The target is a winged helix DNA-binding domain-containing protein from Actinomycetes.

Target sequence: MARRMLCGMRHLKDDELVPALSAELGEELRAAAYARVDTVLGPARMLSPLGNYLIARPAARAAAHRITERTDVPLDAAMILGVTADALHVWRADPMLNRVGEHVGQVALDRITDLTVTPGRSWQQVTIVLVGGEKIEIEGRGAAHLLAAAYRESRAG

Starting nanobody, numbered sequentially along the chain: QVQLQESGGGLVQAGGSLRLSCTVSGRTFSIYVMGWFRQAAGKGREFVAAMRWFRGKTYHTDSVKGRFTISKDSAKNTMYLQMNSLKPEDTAVYYCAHRGASRRSWSPESYRNWGQGTQVTVSS

Predicted starting complex, target first:
């Protein structure tokens, strides 16, 4: 049956991510969280409105692109990370508007040797260590701490 | 980006078999579902079969269930469509395509990259 192309992004609150995106995948997400490439880790911290627009946002997109090109791990500057039994999934997203776009891609968990989340007030540091030792450092919010638990559960099975 | 190329089409008599191949190259992380579609002369593209790329789960349209089997060889980055008990109604150009997970529709509009197509002709 033909299905009309959906326009725009869905509005999903943090606690709606797992049920909605599990239904989309047709398999259970063990955890999911909004995430972003941290501009603090970028080349400059220009906090003026113009400096933020011209430097911080483009820098996050460039960093995500460089990581993706180098590692074949599909990142976006702003995204959802979700963990299933066998993969880390990525969706485009806008964390400020609680909107979720299209699925970008996935990476098998057997390419990941460690996934940790360091607690924070709202944005928590997420560290992904790849086979070969390279580290990806990004931020997650809400239930991001559950991504690490889900990763460990998935790898134990 | 992802590039797809079909091969294996040709002429076969009704009741015969063919195996189509779809070779995948490029950045494959965006592939969640790979699918086969077909287009008969004067008609739109219709869904034939699909598979989840990593997990291997498969889907077939009703008219080909039991006759067509979708599979892959991960070492060769190749998807296959084994077509058995072919009928004249199966005559079409066959295409492979891929999509991400966000769209669960089997319609052609949900798929992003397509191959060039391979002709299958089933004579009566």
């Amino acid at each position: 049956m033909a299905r009309r192309m959906l326009c725009g992004m869905r509005h999903l609150k943090d606690d709606e991510l797992v049920p909605a995106l599990s239904a989309e995948l047709g398999e259970e997400l063990r955890a999911a969280a909004y995430a972003r490439v941290d501009t603090v880790l970028g080349p400059a911290r220009m906090l003026s409105p113009l400096g933020n627009y011209l430097i911080a946002r483009p820098a996050a997109r460039a960093a995500a692109h460089r990581i993706t090109e180098r590692t074949d791990v599909p990142l976006d500057a702003a995204m959802i990370l979700g963990v299933t039994a066998d993969a880390l999934h990525v969706w485009r997203a806008d964390p400020m508007l609680n909107r979720v776009g299209e699925h970008v891609g996935q990476v098998a968990l057997d390419r990941i040797t460690d996934l940790t989340v360091t607690p924070g007030r709202s944005w928590q540091q997420v560290t992904i260590v790849l086979v070969g030792g390279e580290k990806i450092e990004i931020e997650g919010r809400g239930a991001a701490h559950l991504l690490a638990a889900a990763y460990r559960e998935s790898r134990a099975g | 980006q992802v590039q797809l190329q079909e091969s294996g089409g040709g002429l076969v008599q009704a009741g015969g078999s063919l195996r189509l191949s779809c070779t995948v190259s490029g950045r494959t992380f965006s592939i969640y579902v790979m699918g086969w579609f077909r287009q008969a002369a004067g008609k739109g593209r219709e869904f034939v079969a699909a598979m989840r790329w990593f997990r291997g789960k498969t889907y077939h349209t009703d008219s080909v269930k039991g006759r067509f089997t979708i599979s892959k060889d991960s070492a060769k980055n190749t998807m296959y469509l084994q077509m058995n008990s072919l009928k004249p109604e199966d005559t079409a150009v066959y295409y492979c395509a891929h999509r991400g997970a966000s769209r669960r529709s089997w319609s052609p509009e949900s798929y992003r990259n397509w191959g060039q197509g391979t002709q299958v002709t089933v004579s009566s």

Every structure and outcome here was computed, and nothing was measured in a lab.

The first mutant was S30N, which put an amide in place of a small hydroxyl in the nanobody's CDR1. The starting design had no reliable pose on the target, so Ser30 had no known partners. The variant was predicted to bind less tightly than the start, and its position was just as uncertain.

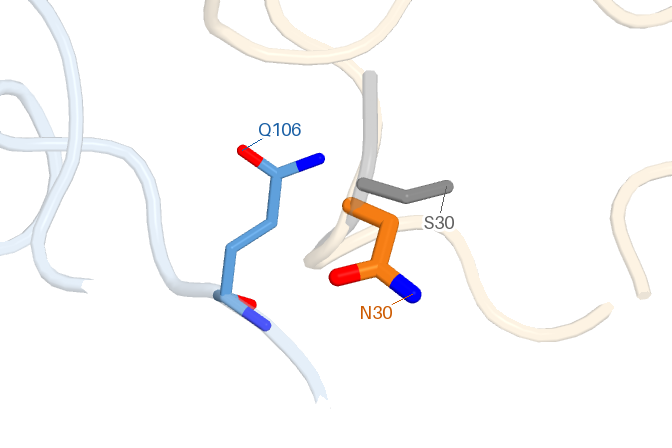
S30N near target Gln106, with the old binder laid onto the new pose, the old side chain in gray, the new one in orange and target residues in blue. Only one of the repeated predictions is pictured each time, with dashes for its possible hydrogen bonds; the description keeps to bonds found in a majority of the models.

S30T kept the hydroxyl of the same serine and added a methyl group. Following this replacement, the target was expected to be bound less well. With no settled pose, there were no contacts to explain why.

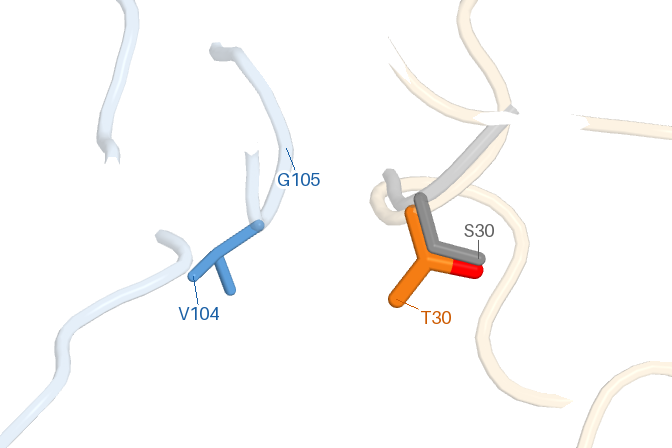
S30T with target Val104 and Gly105.

R27W exchanged a positively charged CDR1 arginine, also without assigned contacts, for a broad aromatic ring. The change seemed to hurt in the prediction, and the extra hydrophobic surface found no dependable place to dock.

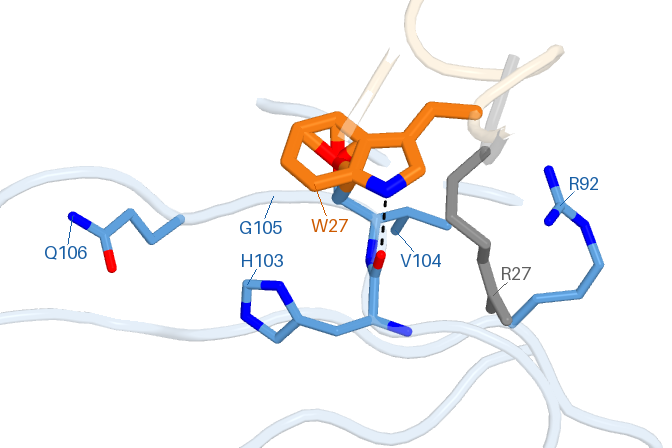
R27W with target Arg92 and His103 through Gln106, the old binder laid onto the new pose.

R27G removed that side chain altogether. The model flagged a possible loss of affinity, again without a trustworthy pose. Both replacements of Arg27 gave up its charge, though nothing showed that the charge was the cause.

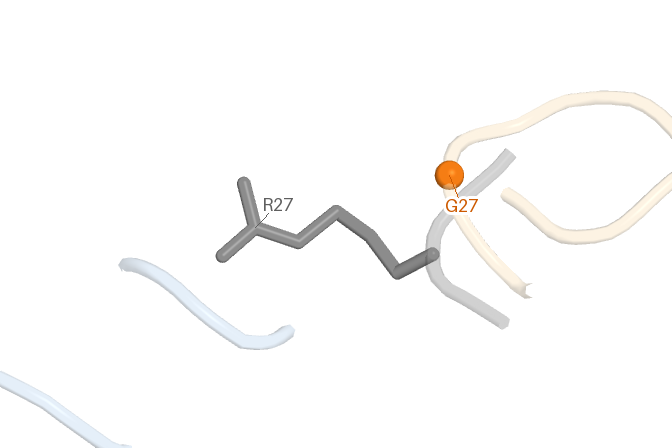
R27G, with the old binder laid onto the new pose and no target residue close enough to draw.

A101N+S107W enlarged two small CDR3 residues whose partners were unknown, making one an amide and the other an aromatic. The pair undermined the predicted interaction. The pose stayed unresolved, and neither replacement could be singled out.

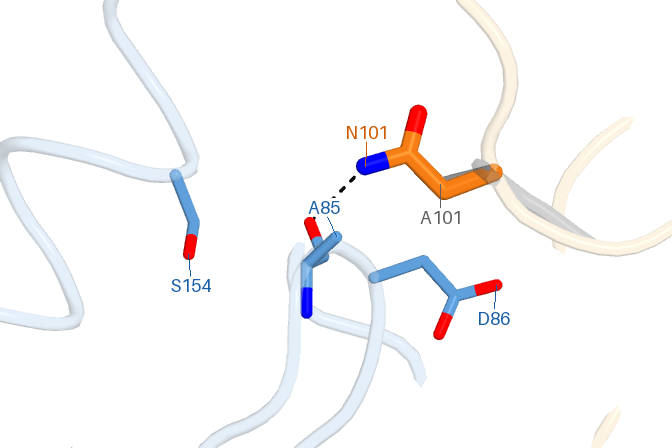
A101N with target Ala85, Asp86 and Ser154, the old binder laid onto the new pose.

Y32L+F54Y took the ring from Tyr32 in CDR1 and added a hydroxyl to Phe54 in CDR2, neither of which had been placed on the target. Versus the start, still the best design so far, it was computed to bind worse. No credible interface emerged to separate the two effects.

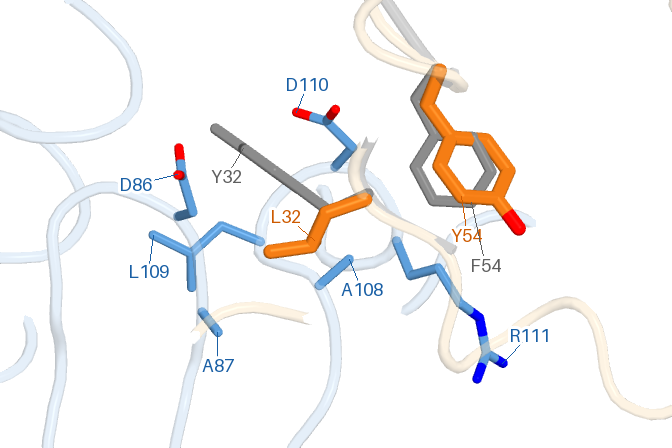
Y32L+F54Y with target Asp86, Ala87 and Ala108 through Arg111, the old binder laid onto the new pose.

G100D put a negative charge on a CDR3 glycine with no established contacts. This variant was expected to bind less tightly. Aspartate restricts the backbone more than glycine does, but the uncertain pose left it open whether that mattered.

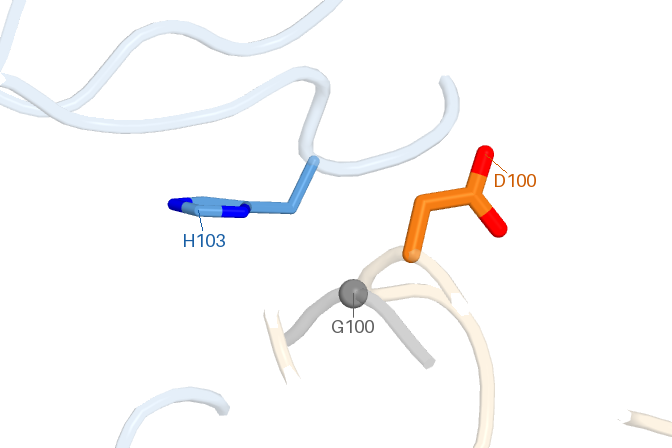
G100D with target His103.

F54Y then came alone, adding only a hydroxyl to the unplaced CDR2 ring. The target was predicted to be held less well, and the pose remained doubtful. Tyrosine was thus unfavorable here even without an accompanying change at position 32.

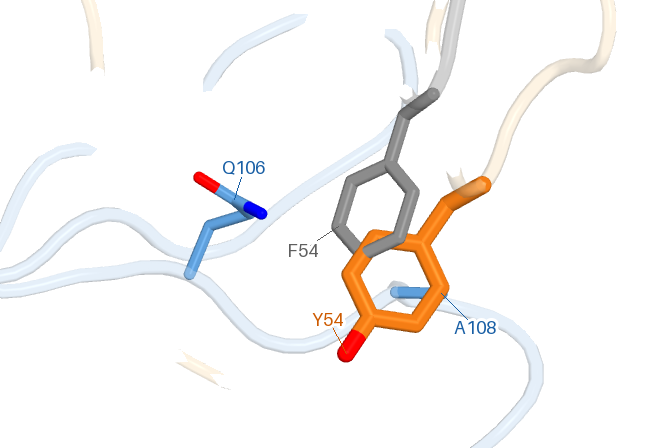
F54Y with target Gln106 and Ala108.

S102A+R103L stripped a hydroxyl and a positive charge from neighboring CDR3 residues with no known partners. The change appeared to hurt modelled binding. The greasier loop did not give the nanobody a definite site.

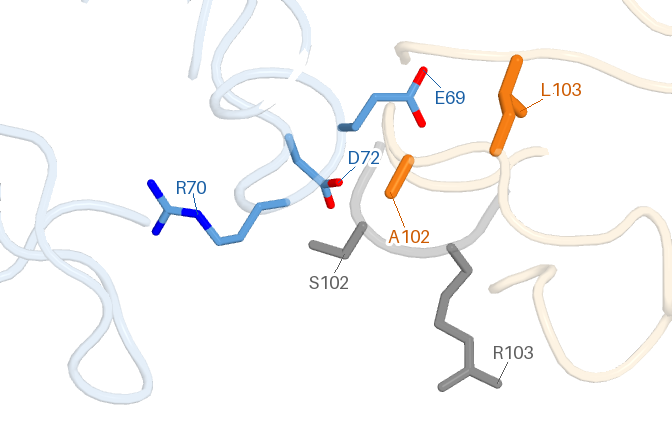
S102A+R103L with target Glu69, Arg70 and Asp72, the old binder laid onto the new pose.

F29V+Y32K replaced two CDR1 aromatics, both without assigned contacts, with a small branched side chain and a long charged one. The prediction pointed to a possible affinity loss. It offered no reliable structure from which to apportion the effect.

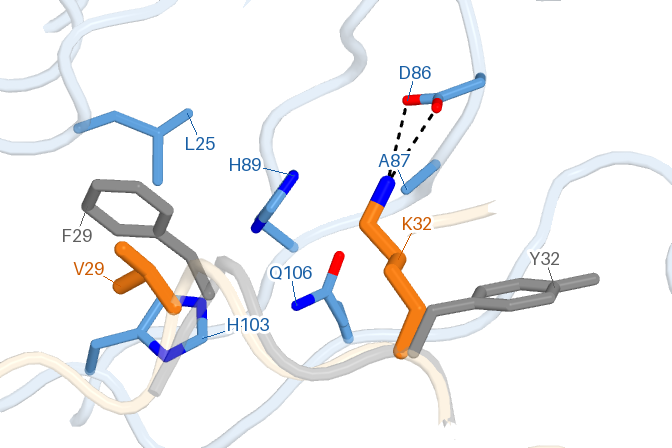
F29V+Y32K with target Leu25, Asp86, Ala87, His89, His103 and Gln106, the old binder laid onto the new pose.

A101P swapped the unplaced CDR3 alanine for proline, whose ring locks the backbone. It reinforced the predicted interaction and became the best design so far. The nanobody now had a defined pose, with Pro101 resting against target Glu24 and Leu25, in a helix, and His103, in a loop. Proline may have held CDR3 in a suitable shape while supplying a compact nonpolar surface.

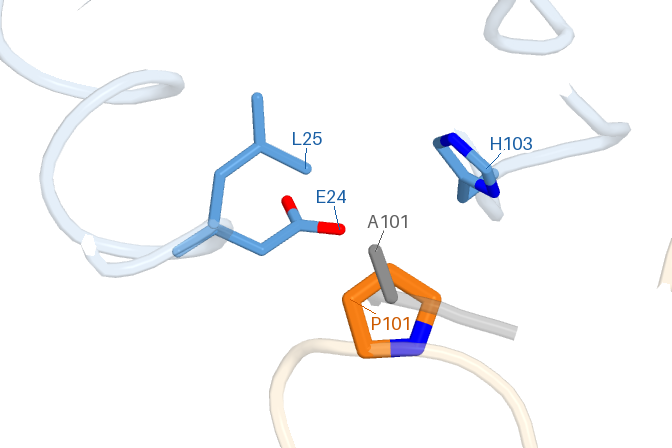
A101P with target Glu24, Leu25 and His103.

F29M+Y32V was built on that design. The nanobody's Phe29 had lain against target Thr68, Asp72 and Pro74, with its backbone hydrogen-bonded to Gln106. Its Tyr32 had touched target Leu25 and hydrogen-bonded to that residue's backbone. Versus A101P alone, the mutant was computed to bind far worse, and the defined pose disappeared. Flexible methionine may have been a poor substitute for a flat ring, or valine too short to reach Leu25, but the two were not tested separately.

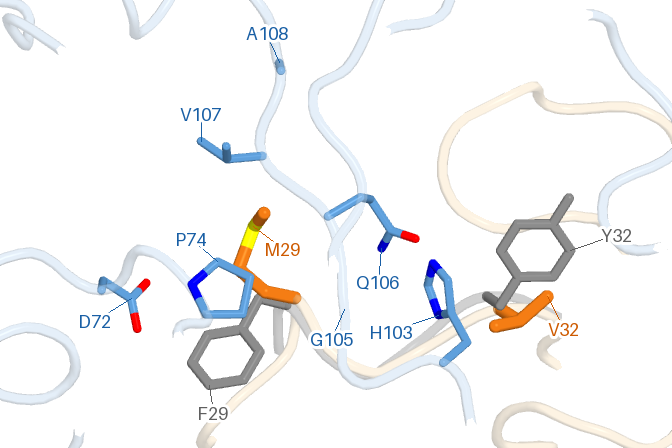
F29M+Y32V laid onto the earlier design's pose, with target Asp72, Pro74, His103 and Gly105 through Ala108.

F54I+R55K changed two adjacent CDR2 residues in the A101P design. Phe54 had sat on target strand residues Ala87, Gln106 and Ala108, while Arg55 had formed a salt bridge with target Glu27. The variant was predicted to bind much more tightly, and both replacements were carried forward.

Ile54 kept the old contacts and added target Asp86 and Val107, and Lys55 paired with both Glu27 and Asp86. Elsewhere, the nanobody's Tyr32 picked up target His89, while Phe29 lost one of its hydrogen bonds to Gln106. A branched aliphatic side chain may fit these strands more snugly than a ring, and lysine may be better placed between the acidic loop residues. The gain belonged to the pair, since neither was tried alone.

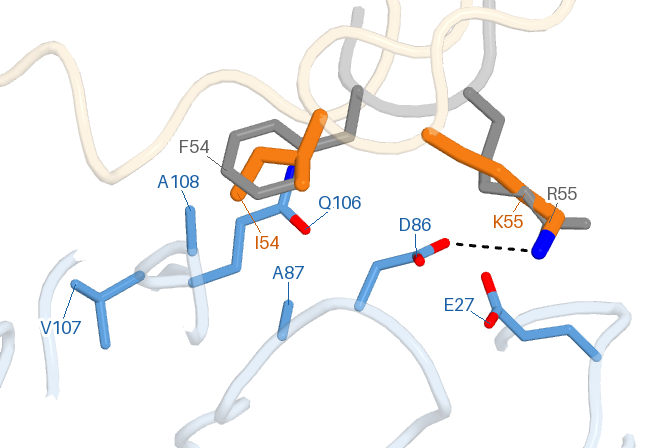
F54I+R55K with target Glu27, Asp86, Ala87, Gln106, Val107 and Ala108.

Y32L returned, this time as the only new replacement. Tyr32 had been touching target Leu25 and His89 and hydrogen-bonding to the Leu25 backbone. Following the swap, the target was expected to be bound better, making this the best design so far.

Leu32 kept only the nonpolar contact with Leu25. The nanobody's Arg52 now made a hydrogen bond to the Leu25 backbone and leaned on target Glu27, while Pro101 drew away from Leu25. Removing the tyrosine plausibly made room for Arg52 to take over its polar role. The earlier setback with Y32L had come alongside F54Y, in a design with no settled pose, so it said little about leucine here.

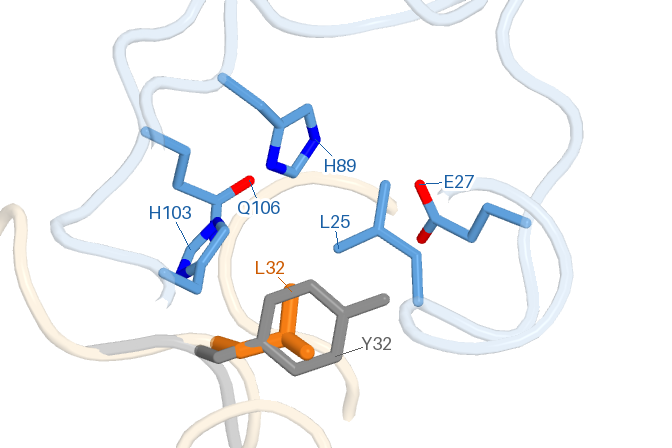
Y32L with target Leu25, Glu27, His89, His103 and Gln106.

P101T opened the CDR3 proline, then in contact with target Glu24 and His103, into a branched polar side chain. The change seemed to hurt predicted binding badly. Thr101 kept His103 but lost Glu24, and the nanobody's Arg52 no longer packed against target Glu27. A looser CDR3 backbone could explain a disturbance that reached beyond the replaced residue.

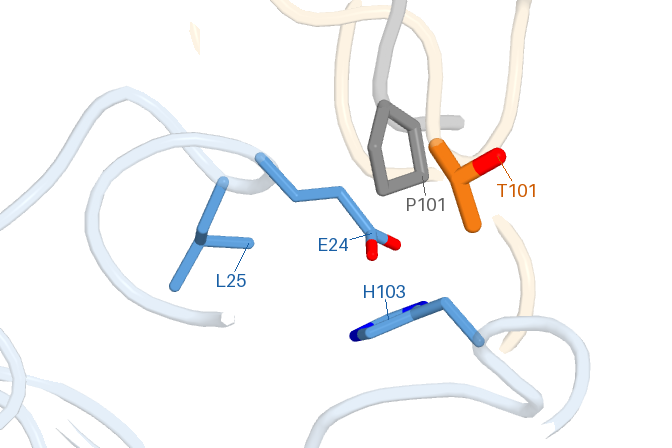
P101T with target Glu24, Leu25 and His103.

P101Y put a large aromatic in place of the same proline between target Glu24 and His103. The model flagged a possible large loss of affinity. Tyr101 touched Glu24 but not His103, the reverse of threonine. Alanine, threonine and tyrosine had all fared worse than proline, suggesting that its rigid, compact ring mattered more than side-chain size.

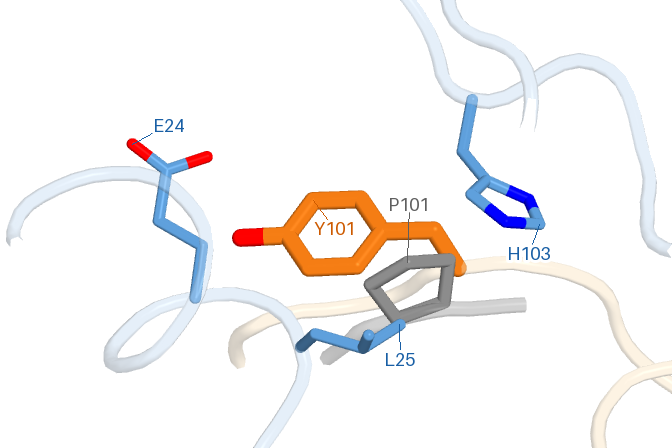
P101Y with target Glu24, Leu25 and His103.

The best design overall was Y32L+F54I+R55K+A101P, which had a confidently modelled interface and was predicted to bind far better than the start.

Final sequence: QVQLQESGGGLVQAGGSLRLSCTVSGRTFSILVMGWFRQAAGKGREFVAAMRWIKGKTYHTDSVKGRFTISKDSAKNTMYLQMNSLKPEDTAVYYCAHRGPSRRSWSPESYRNWGQGTQVTVSS

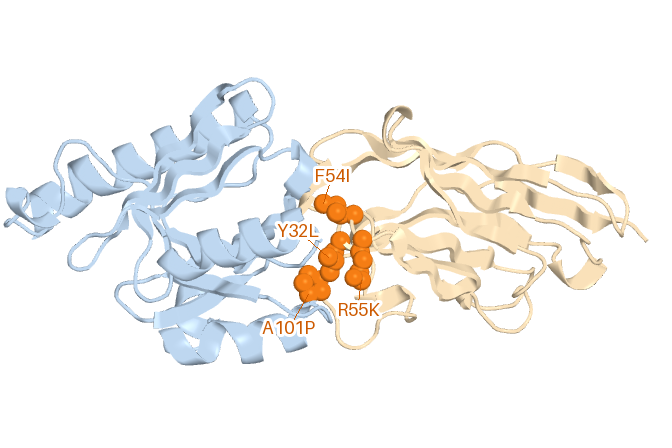
The final complex, with the target in pale blue, the binder in pale orange and the side chains that differ from the start as orange spheres.

For this target, the predictions favor a proline at binder position 101, spanning target Glu24 and His103. In CDR1 they favor leucine at 32 against target Leu25, along with the original Phe29 on target Thr68, Asp72 and Pro74. The backbones of binder residues 29 and 31 hydrogen-bond to target Gln106, so that stretch is probably worth preserving.

In CDR2, the predictions favor a branched hydrophobic residue at 54, over target Ala87 and Gln106 through Ala108, flanked by positive charges. In the final model, binder Arg52 formed a salt bridge with target Glu27 and a hydrogen bond to the Leu25 backbone, while binder Lys55 lay against Glu27 and paired with Asp86.

The predictions argue most strongly against replacing Pro101 with threonine or tyrosine, and against changing Phe29 and Tyr32 together to methionine and valine. Tyrosine at 54 and the replacements tried at 27, 30, 100, 102, 103 and 107 were also disfavored, but that evidence is weaker, because it came from nanobodies with no reliable pose and some of those changes were only made in pairs.